# Fitting an antibody to a holin

The target is a holin from Bacillota, possibly just one domain of it. Its binding site combines helical surfaces with a loop rich in threonine, alanine and valine. A structure prediction model supplies every structure and outcome here, so real binding may differ.

Target sequence: MDKEYWKRWIRAAGIRAIKTMAQTAVAAIGTTAVISGVDWALVGSTAALAGIMSLLTSIAGLPELKV

Starting antibody Fv: VH: QVQLQQSGSELVRPGASVKLSCKASGYTSNTIEIHWVKQRPGQGLEWIGTINVVTLKAYYDEKFKNKATLTVDTSSSTAFMQLSSLTSEDSAVYFCTRKDYDYDTGKSSDYWGQGTLVTVSA VL: QAVVTQESALTTSPGETVTLTCRSSTGAVTTDHYVNWVQEKPDHFFTGLIGDTSYRLPGVPARFSGSLIGHKAALTITGAQTEDESVYFCALGYNHLYVFGGGTKLTVL

Folding the sequences together gives this model.
């Protein structure tokens, strides 16, 4: 695999993880939260885990037989 | 086309428990919360509680904290509400609603199930 | 605990503009209350109309609008139709909790 494939892969995986974290944070905040009532520790930990899982899923999806 | 399918009507005895289900029949990854609502015959709506489908944290109206328990099975996209220690006061139609977030507009949409009739009778 | 109050009944005529209100016992209704408006049709058929105070949900006719007026939430039907005869509920959300109003029966004659 060449350098351009890995650059594109890293960029795609990183953007996917950031998008996943952002969407998870929005969902964890909820639909009726006020800023003072948000459990930021829960929101942050939930989003961080989602980002980690996104990266791990991307790594697990790497091709094994392509050269 | 989003549909919520609620479980069928229940006839139960006082003191028993019942577990109601609410399944999304259409796919959506945008769902944030499932809310549960009670309507007694000839009366208005009572909000029971909500469960966040991402954090799995539930919030309840004070009146229902010792009556209802909300859970979600994420693998089946099904929300559950268990009502315990049933009395005649619990005879009602119970609705689930889902709040979906539209990431393009930043706004939430509200979808209602068809309701489940629970009748508590000796 | 908060009590949410709505008019019990309102009557209008086809083509007229009618405004339903929703007030809280705890104070002014603001955007922090994430006001929802819901329509109940016969046989327990509920349809969401307005979310987040003023957001008309997809598929809801343009004659329905939500706003905040004079410390209350308002649902305005501009050019009422006979099929708009229903019961309308408001719900106020705050910090993960919701409270429903008693509902307004709208009659269109």
């Amino acid at each position: 695999m060449d350098k351009e494939y890995w650059k594109r892969w890293i960029r795609a995986a990183g953007i996917r993880a950031i998008k996943t974290m952002a969407q998870t944070a929005v969902a964890a905040i909820g639909t009726t939260a006020v800023i003072s009532g948000v459990d930021w520790a829960l929101v942050g930990s939930t989003a961080a885990l989602a980002g980690i899982m996104s990266l791990l899923t991307s790594i697990a999806g790497l091709p094994e037989l392509k050269v | 086309q989003v549909q919520l399918q609620q479980s069928g009507s229940e006839l139960v005895r006082p003191g028993a428990s019942v577990k109601l289900s609410c399944k999304a029949s259409g796919y959506t990854s945008n769902t944030i919360e499932i809310h549960w609502v009670k309507q007694r015959p000839g009366q208005g709506l009572e909000w029971i509680g909500t469960i966040n489908v991402v954090t799995l944290k539930a919030y309840y109206d004070e009146k229902f904290k010792n009556k209802a328990t909300l859970t979600v099975d994420t693998s089946s996209s099904t929300a559950f509400m268990q009502l315990s220690s049933l009395t005649s006061e619990d005879s009602a139609v119970y609705f689930c609603t889902r709040k979906d977030y539209d990431y393009d507009t930043g706004k939430s949409s509200d979808y209602w199930g068809q309701g489940t009739l629970v009748t508590v009778s000796a | 605990q908060a009590v949410v109050t709505q008019e019990s009944a309102l009557t209008t005529s086809p083509g007229e503009t009618v405004t339903l209100t929703c007030r809280s016992s705890t104070g002014a209704v603001t955007t922090d209350h994430y006001v929802n408006w819901v329509q109940e049709k016969p046989d327990h058929f509920f349809t969401g109309l307005i979310g987040d105070t003023s957001y008309r949900l997809p598929g809801v006719p343009a004659r329905f609008s939500g706003s905040l007026i004079g410390h209350k939430a308002a649902l305005t039907i501009t050019g009422a139709q006979t099929e708009d005869e229903s019961v309308y509920f408001c719900a106020l959300g705050y910090n993960h909790l919701y409270v429903f109003g008693g509902g307004t029966k709208l009659t269109v004659l």

Residues are numbered sequentially along each chain, without an antibody numbering scheme. Each mutant is built from, and compared with, the best design so far, called the working design.

## Contacts along the target's helices and loop

What does heavy-chain T55Q do?

Result: The mutant is a poorer predicted binder. Heavy-chain T55, in CDR-H2, rests against target A28 and L42. Longer, more polar glutamine may suit that nonpolar patch less well, though the mutant's placement is uncertain.

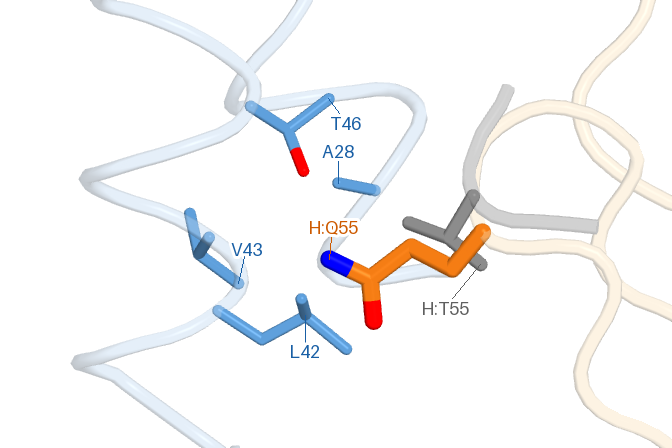
Heavy-chain T55Q near target A28 and L42, with the old side chain gray, the new one orange and target residues blue. Each close-up shows one of several predicted models, with close polar atoms joined by dashes; the text follows the consensus of the predictions, so the two can differ.

How does heavy-chain E33T fare with light-chain Y34S and Y98Q?

Result: They make a poorer predicted binder, with no reliable pose. Originally, heavy-chain E33 hydrogen-bonds to target T31, both light-chain tyrosines touch target T32, and Y34 also bonds to target A33's backbone. Smaller replacements may not reach, but their effects cannot be separated.

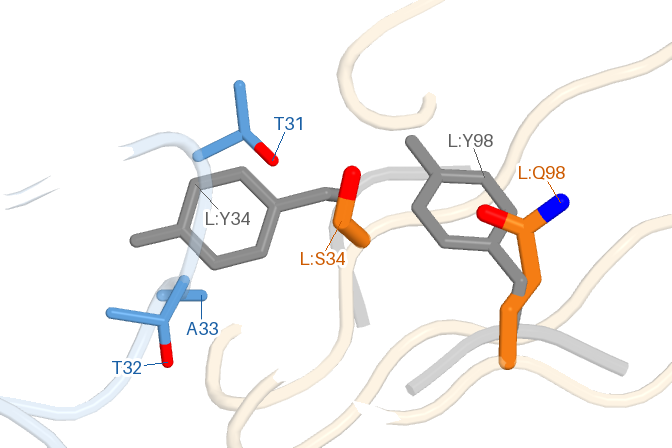
Light-chain Y34S and Y98Q beside target T31, T32 and A33.

What about heavy-chain E33R with light-chain Y34T and L97I?

Result: This is a far poorer predicted binder, which the model cannot place reliably. Light-chain L97 only grazes target T32. Arginine cannot accept hydrogen bonds from target T31 as glutamate can, making E33R a plausible but unproven cause.

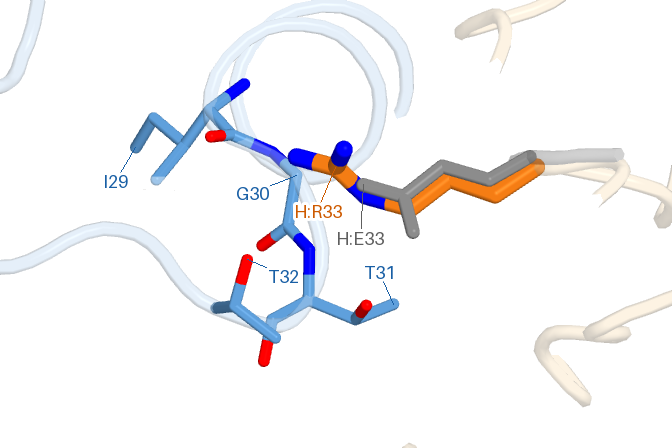
Heavy-chain E33R, overlaid on the working design's pose, near target I29 through T32.

What follows from heavy-chain Y103H?

Result: A poorer predicted binder emerges, its pose uncertain. Heavy-chain Y103, in CDR-H3, lies against target Q23 and V26 and hydrogen-bonds to Q23's backbone. Histidine's smaller, more polar ring probably covers this helical surface less well.

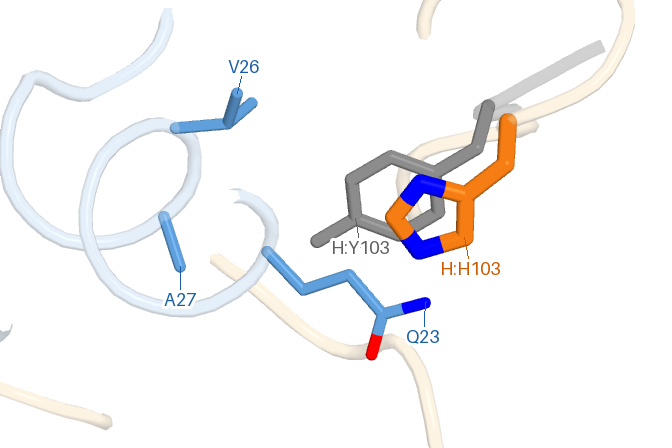
Heavy-chain Y103H beside target Q23, V26 and A27.

What happens with light-chain Y34R?

Result: It is an equally good predicted binder, near enough, and is not kept. Arginine still touches target T32, adds contact with T31, and shifts the backbone hydrogen bond from A33 to T31. Elsewhere, heavy-chain N52 bonds to target A28's backbone and heavy-chain K57 forms a salt bridge with target D39, without net benefit.

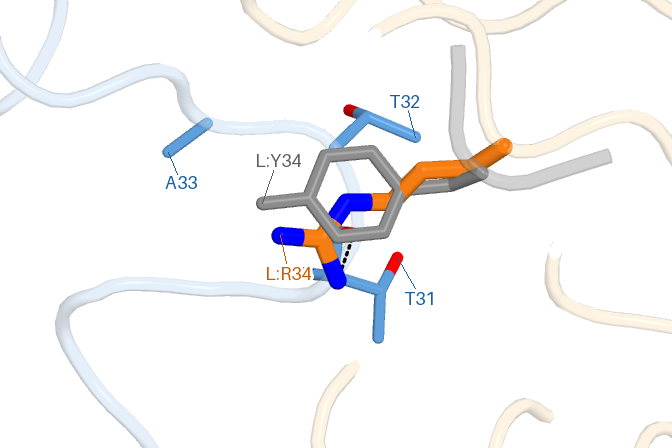
Light-chain Y34R beside target T31, T32 and A33.

How does heavy-chain S108T compare?

Result: It is a comparable predicted binder, so serine stays. Both side chains merely brush target T31, apparently leaving the extra methyl group little to do.

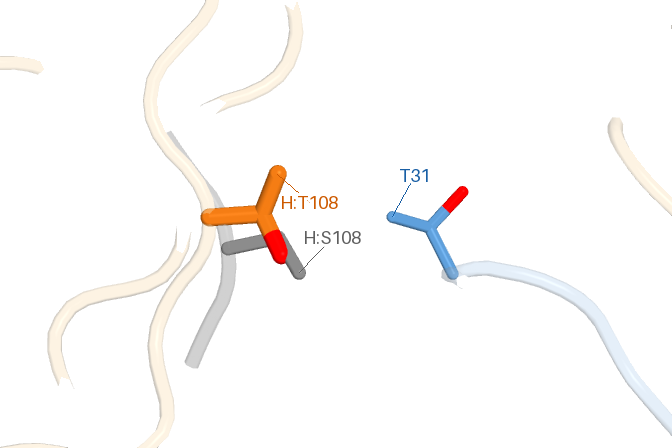
Heavy-chain S108T near target T31.

## The light-chain loops and CDR-H1

What does light-chain H96Y do?

Result: The mutant is a better predicted binder and becomes the working design. Tyrosine preserves histidine's contact with target A33 and its backbone's hydrogen bond to target T32. It adds a backbone-to-backbone bond with T32 and a bond to target I29's backbone, plausibly through its far-reaching hydroxyl.

Elsewhere, heavy-chain I32 leaves target T31, while heavy-chain K57 meets target L42. The bonds to target A28 and D39 also appear, but they accompanied Y34R without a gain, so the local changes seem the likelier explanation.

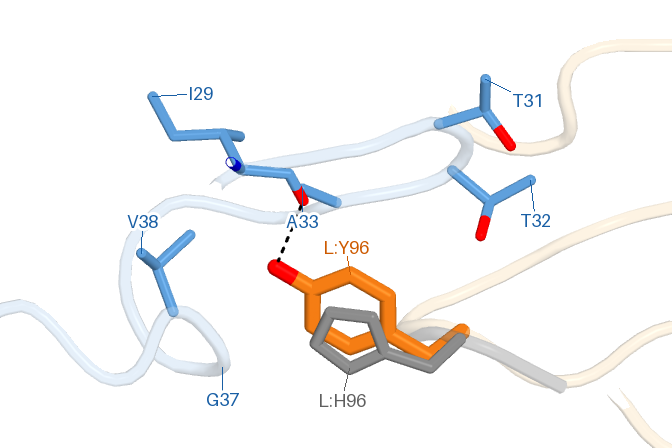
Light-chain H96Y near target I29, T32, A33 and V38.

How do heavy-chain N30D and I34F fare with light-chain Y34G?

Result: Together they give a poorer predicted binder. Neither heavy-chain position steadily touches the target, before or after. Glycine gives up tyrosine's contacts with target T32 and A33. Light-chain Y94 and N95 also lose target V34, and N95 loses its backbone bond to T32. Heavy-chain I32 regains target T31 and light-chain D32 reaches V34, but the hold on the loop seems loosened, with no single substitution clearly responsible.

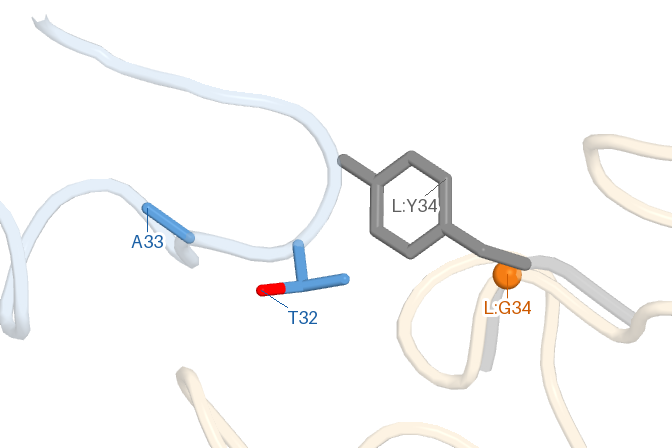
Light-chain Y34G beside target T32 and A33.

## CDR-H3 and CDR-L3

What is the effect of heavy-chain Y103F?

Result: The mutant is about as good a predicted binder and is set aside. Phenylalanine loses the hydrogen bond to target Q23 but still covers Q23 and V26, while heavy-chain I32 regains target T31. Taken with Y103H, this suggests that the hydrophobic ring matters more than the hydroxyl.

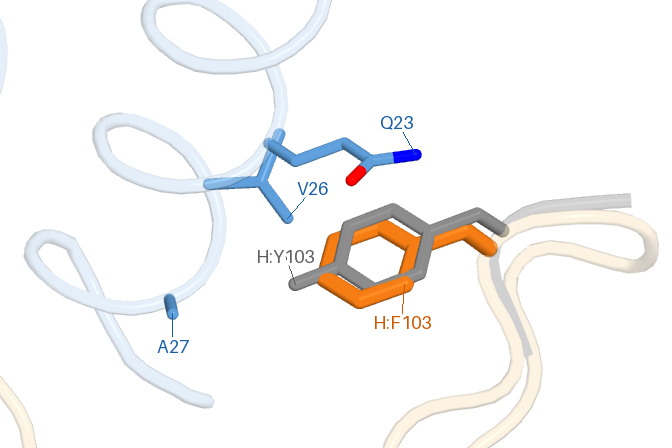
Heavy-chain Y103F beside target Q23, V26 and A27.

What does heavy-chain S109T do?

Result: It leaves a similar predicted binder and is not adopted. Neither side chain makes steady contact with the target.

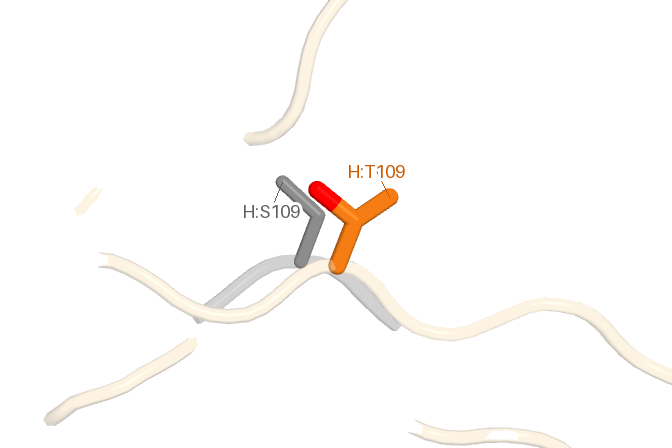
Heavy-chain S109T, with no target residue close enough to draw.

What follows from light-chain G93H, Y94V and Y98L?

Result: The combination is a much poorer predicted binder, without a dependable pose. In the working design, light-chain G93 grazes target T32, Y94 leans on target V34, and Y98 touches T32. Adding bulk at the glycine while removing both rings may reshape CDR-L3, though any of these could be responsible.

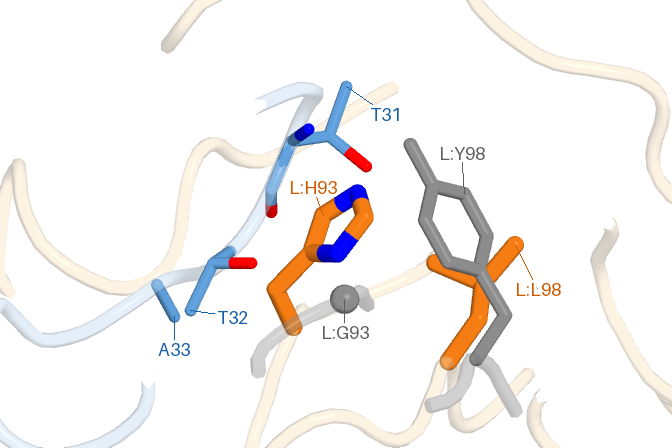
Light-chain G93H and Y98L near target T31, T32 and A33.

How does heavy-chain K99V fare?

Result: A better predicted binder results, and it becomes the working design. Lysine has no steady target contact and valine only skims target T31, so contacts explain little. Removing a charge beside an uncharged loop may help, or valine may steady CDR-H3.

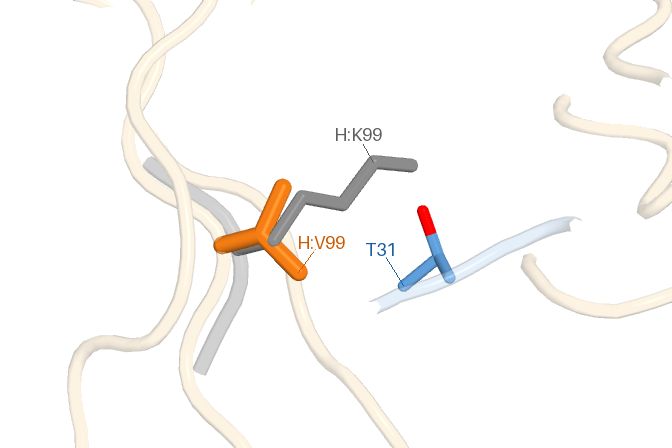
Heavy-chain K99V near target T31.

## Side chains around the target loop and first contacted helix

What happens with light-chain Y34T alone?

Result: It is neither a better nor a poorer predicted binder, so tyrosine stays. By now light-chain Y34 touches target T31 and T32, and threonine retains only T32. A ring appears unnecessary here.

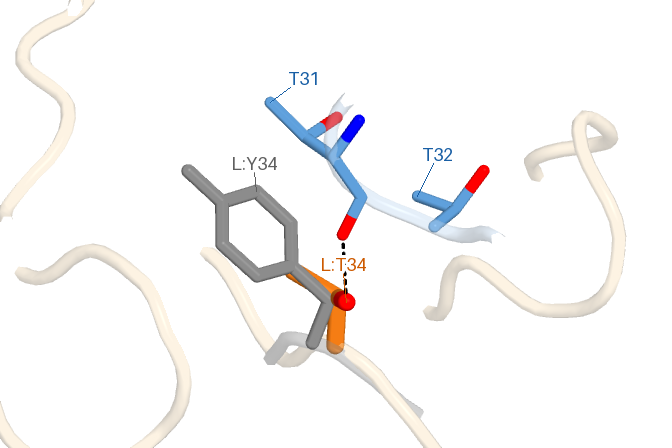
Light-chain Y34T beside target T31 and T32.

What about heavy-chain Y103T with light-chain Y94N and Y96W?

Result: This mutant is a far poorer predicted binder whose placement is unclear. It removes the rings facing target Q23, V26 and V34. Bulkier tryptophan also lacks the hydroxyl that likely bonds to target I29. Each change could contribute.

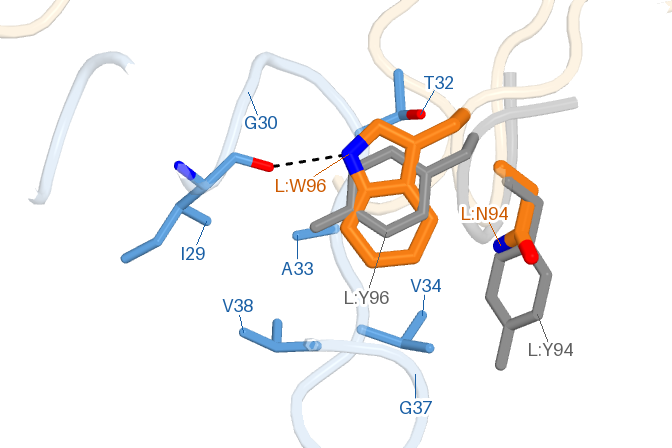
Light-chain Y96W and Y94N near target I29, T32, A33 and V34.

How does heavy-chain Y103F fare with light-chain Y34T and Y98T?

Result: The three yield a better predicted binder, and all enter the working design. Heavy-chain F103 still covers target Q23 and V26, without the hydrogen bond. Light-chain T34 touches target T32 and now bonds to T31's backbone. Light-chain T98 gives up tyrosine's hydrogen bond to T31 and only brushes T32. Light-chain Y96 regains its backbone-to-backbone bond with T32, which had lapsed, and heavy-chain I32 shifts from target G30 to T31.

Smaller side chains may let the target loop settle better. Y103F and Y34T were each neutral alone, but Y98T is never tested alone, so the credit belongs to the combination.

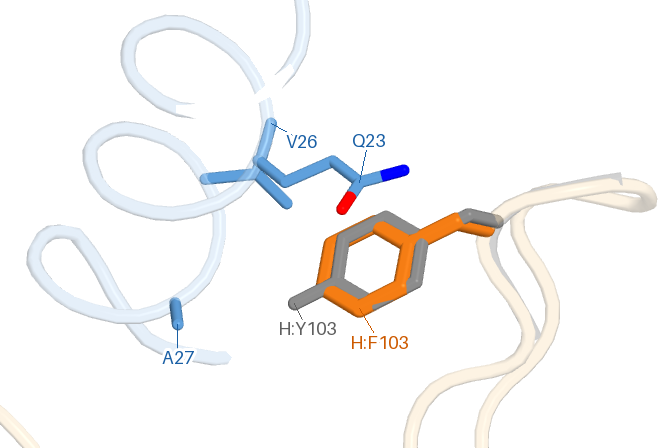
Heavy-chain Y103F beside target Q23, V26 and A27.

What follows from heavy-chain I32A with light-chain Y96F and T98V?

Result: The mutant is a much poorer predicted binder. Alanine loses isoleucine's contacts with target A27 and T31, although heavy-chain T31 now reaches A27. Phenylalanine keeps the bonds to target T32 and contact with A33, and adds G37 and V38, but loses the bond to I29. Valine has no steady contact where threonine brushed T32. Heavy-chain N52 also loses its bond to target A28, and light-chain T34 leaves T32. The lost packing and hydrogen bonds probably matter, in unknown proportions.

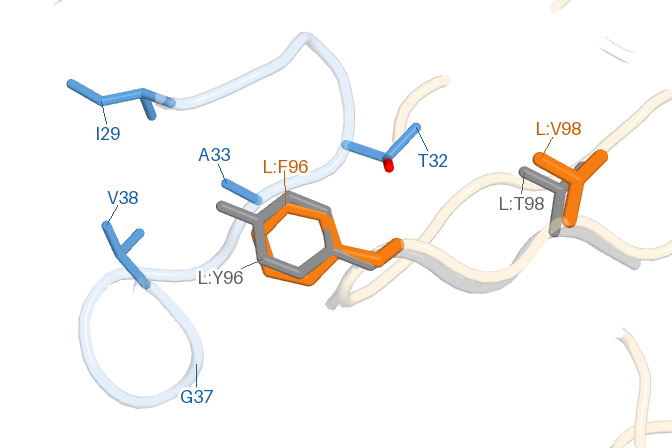
Light-chain Y96F and T98V near target I29, T32, A33, G37 and V38.

## The whole interface

The best design carries heavy-chain K99V and Y103F with light-chain Y34T, H96Y and Y98T. It is a far better predicted binder than the start, though its modelled interface is only moderately confident.

Final antibody Fv: VH: QVQLQQSGSELVRPGASVKLSCKASGYTSNTIEIHWVKQRPGQGLEWIGTINVVTLKAYYDEKFKNKATLTVDTSSSTAFMQLSSLTSEDSAVYFCTRVDYDFDTGKSSDYWGQGTLVTVSA VL: QAVVTQESALTTSPGETVTLTCRSSTGAVTTDHTVNWVQEKPDHFFTGLIGDTSYRLPGVPARFSGSLIGHKAALTITGAQTEDESVYFCALGYNYLTVFGGGTKLTVL

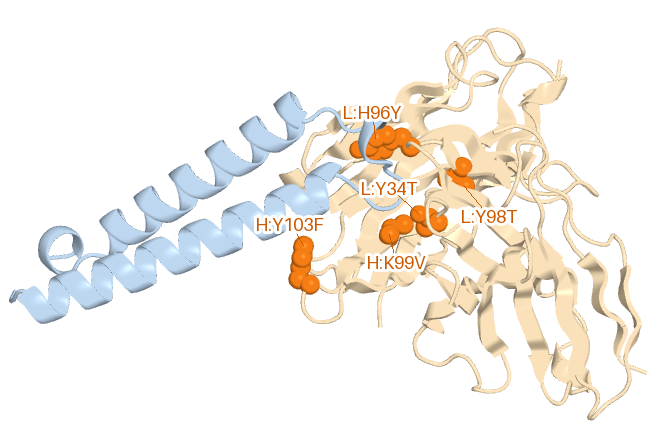
The final complex, with the target pale blue, the antibody pale orange and side chains that differ from the start as orange spheres.

The predictions favor hydrogen bonds to the target's I29–T32 stretch, supported by hydrophobic contacts on either side. Light-chain 96 suits tyrosine, which reaches target I29. Heavy-chain E33 bonds to target T31, and light-chain N95 to T32's backbone. Valine is preferred to lysine at heavy-chain 99. Light-chain 34 accepts several side chains, and threonines at light-chain 34 and 98 do well together with heavy-chain F103.

Against the helices, the predictions favor tyrosine or phenylalanine at heavy-chain 103 and compact threonine at heavy-chain 55. Heavy-chain N52, V54, K57 and Y101 add contacts but are untested.

Avoid heavy-chain T55Q and Y103H. Replacing heavy-chain I32 or E33, or light-chain Y94 or Y96, also looks risky, as does glycine at light-chain 34, although that evidence comes only from combined substitutions.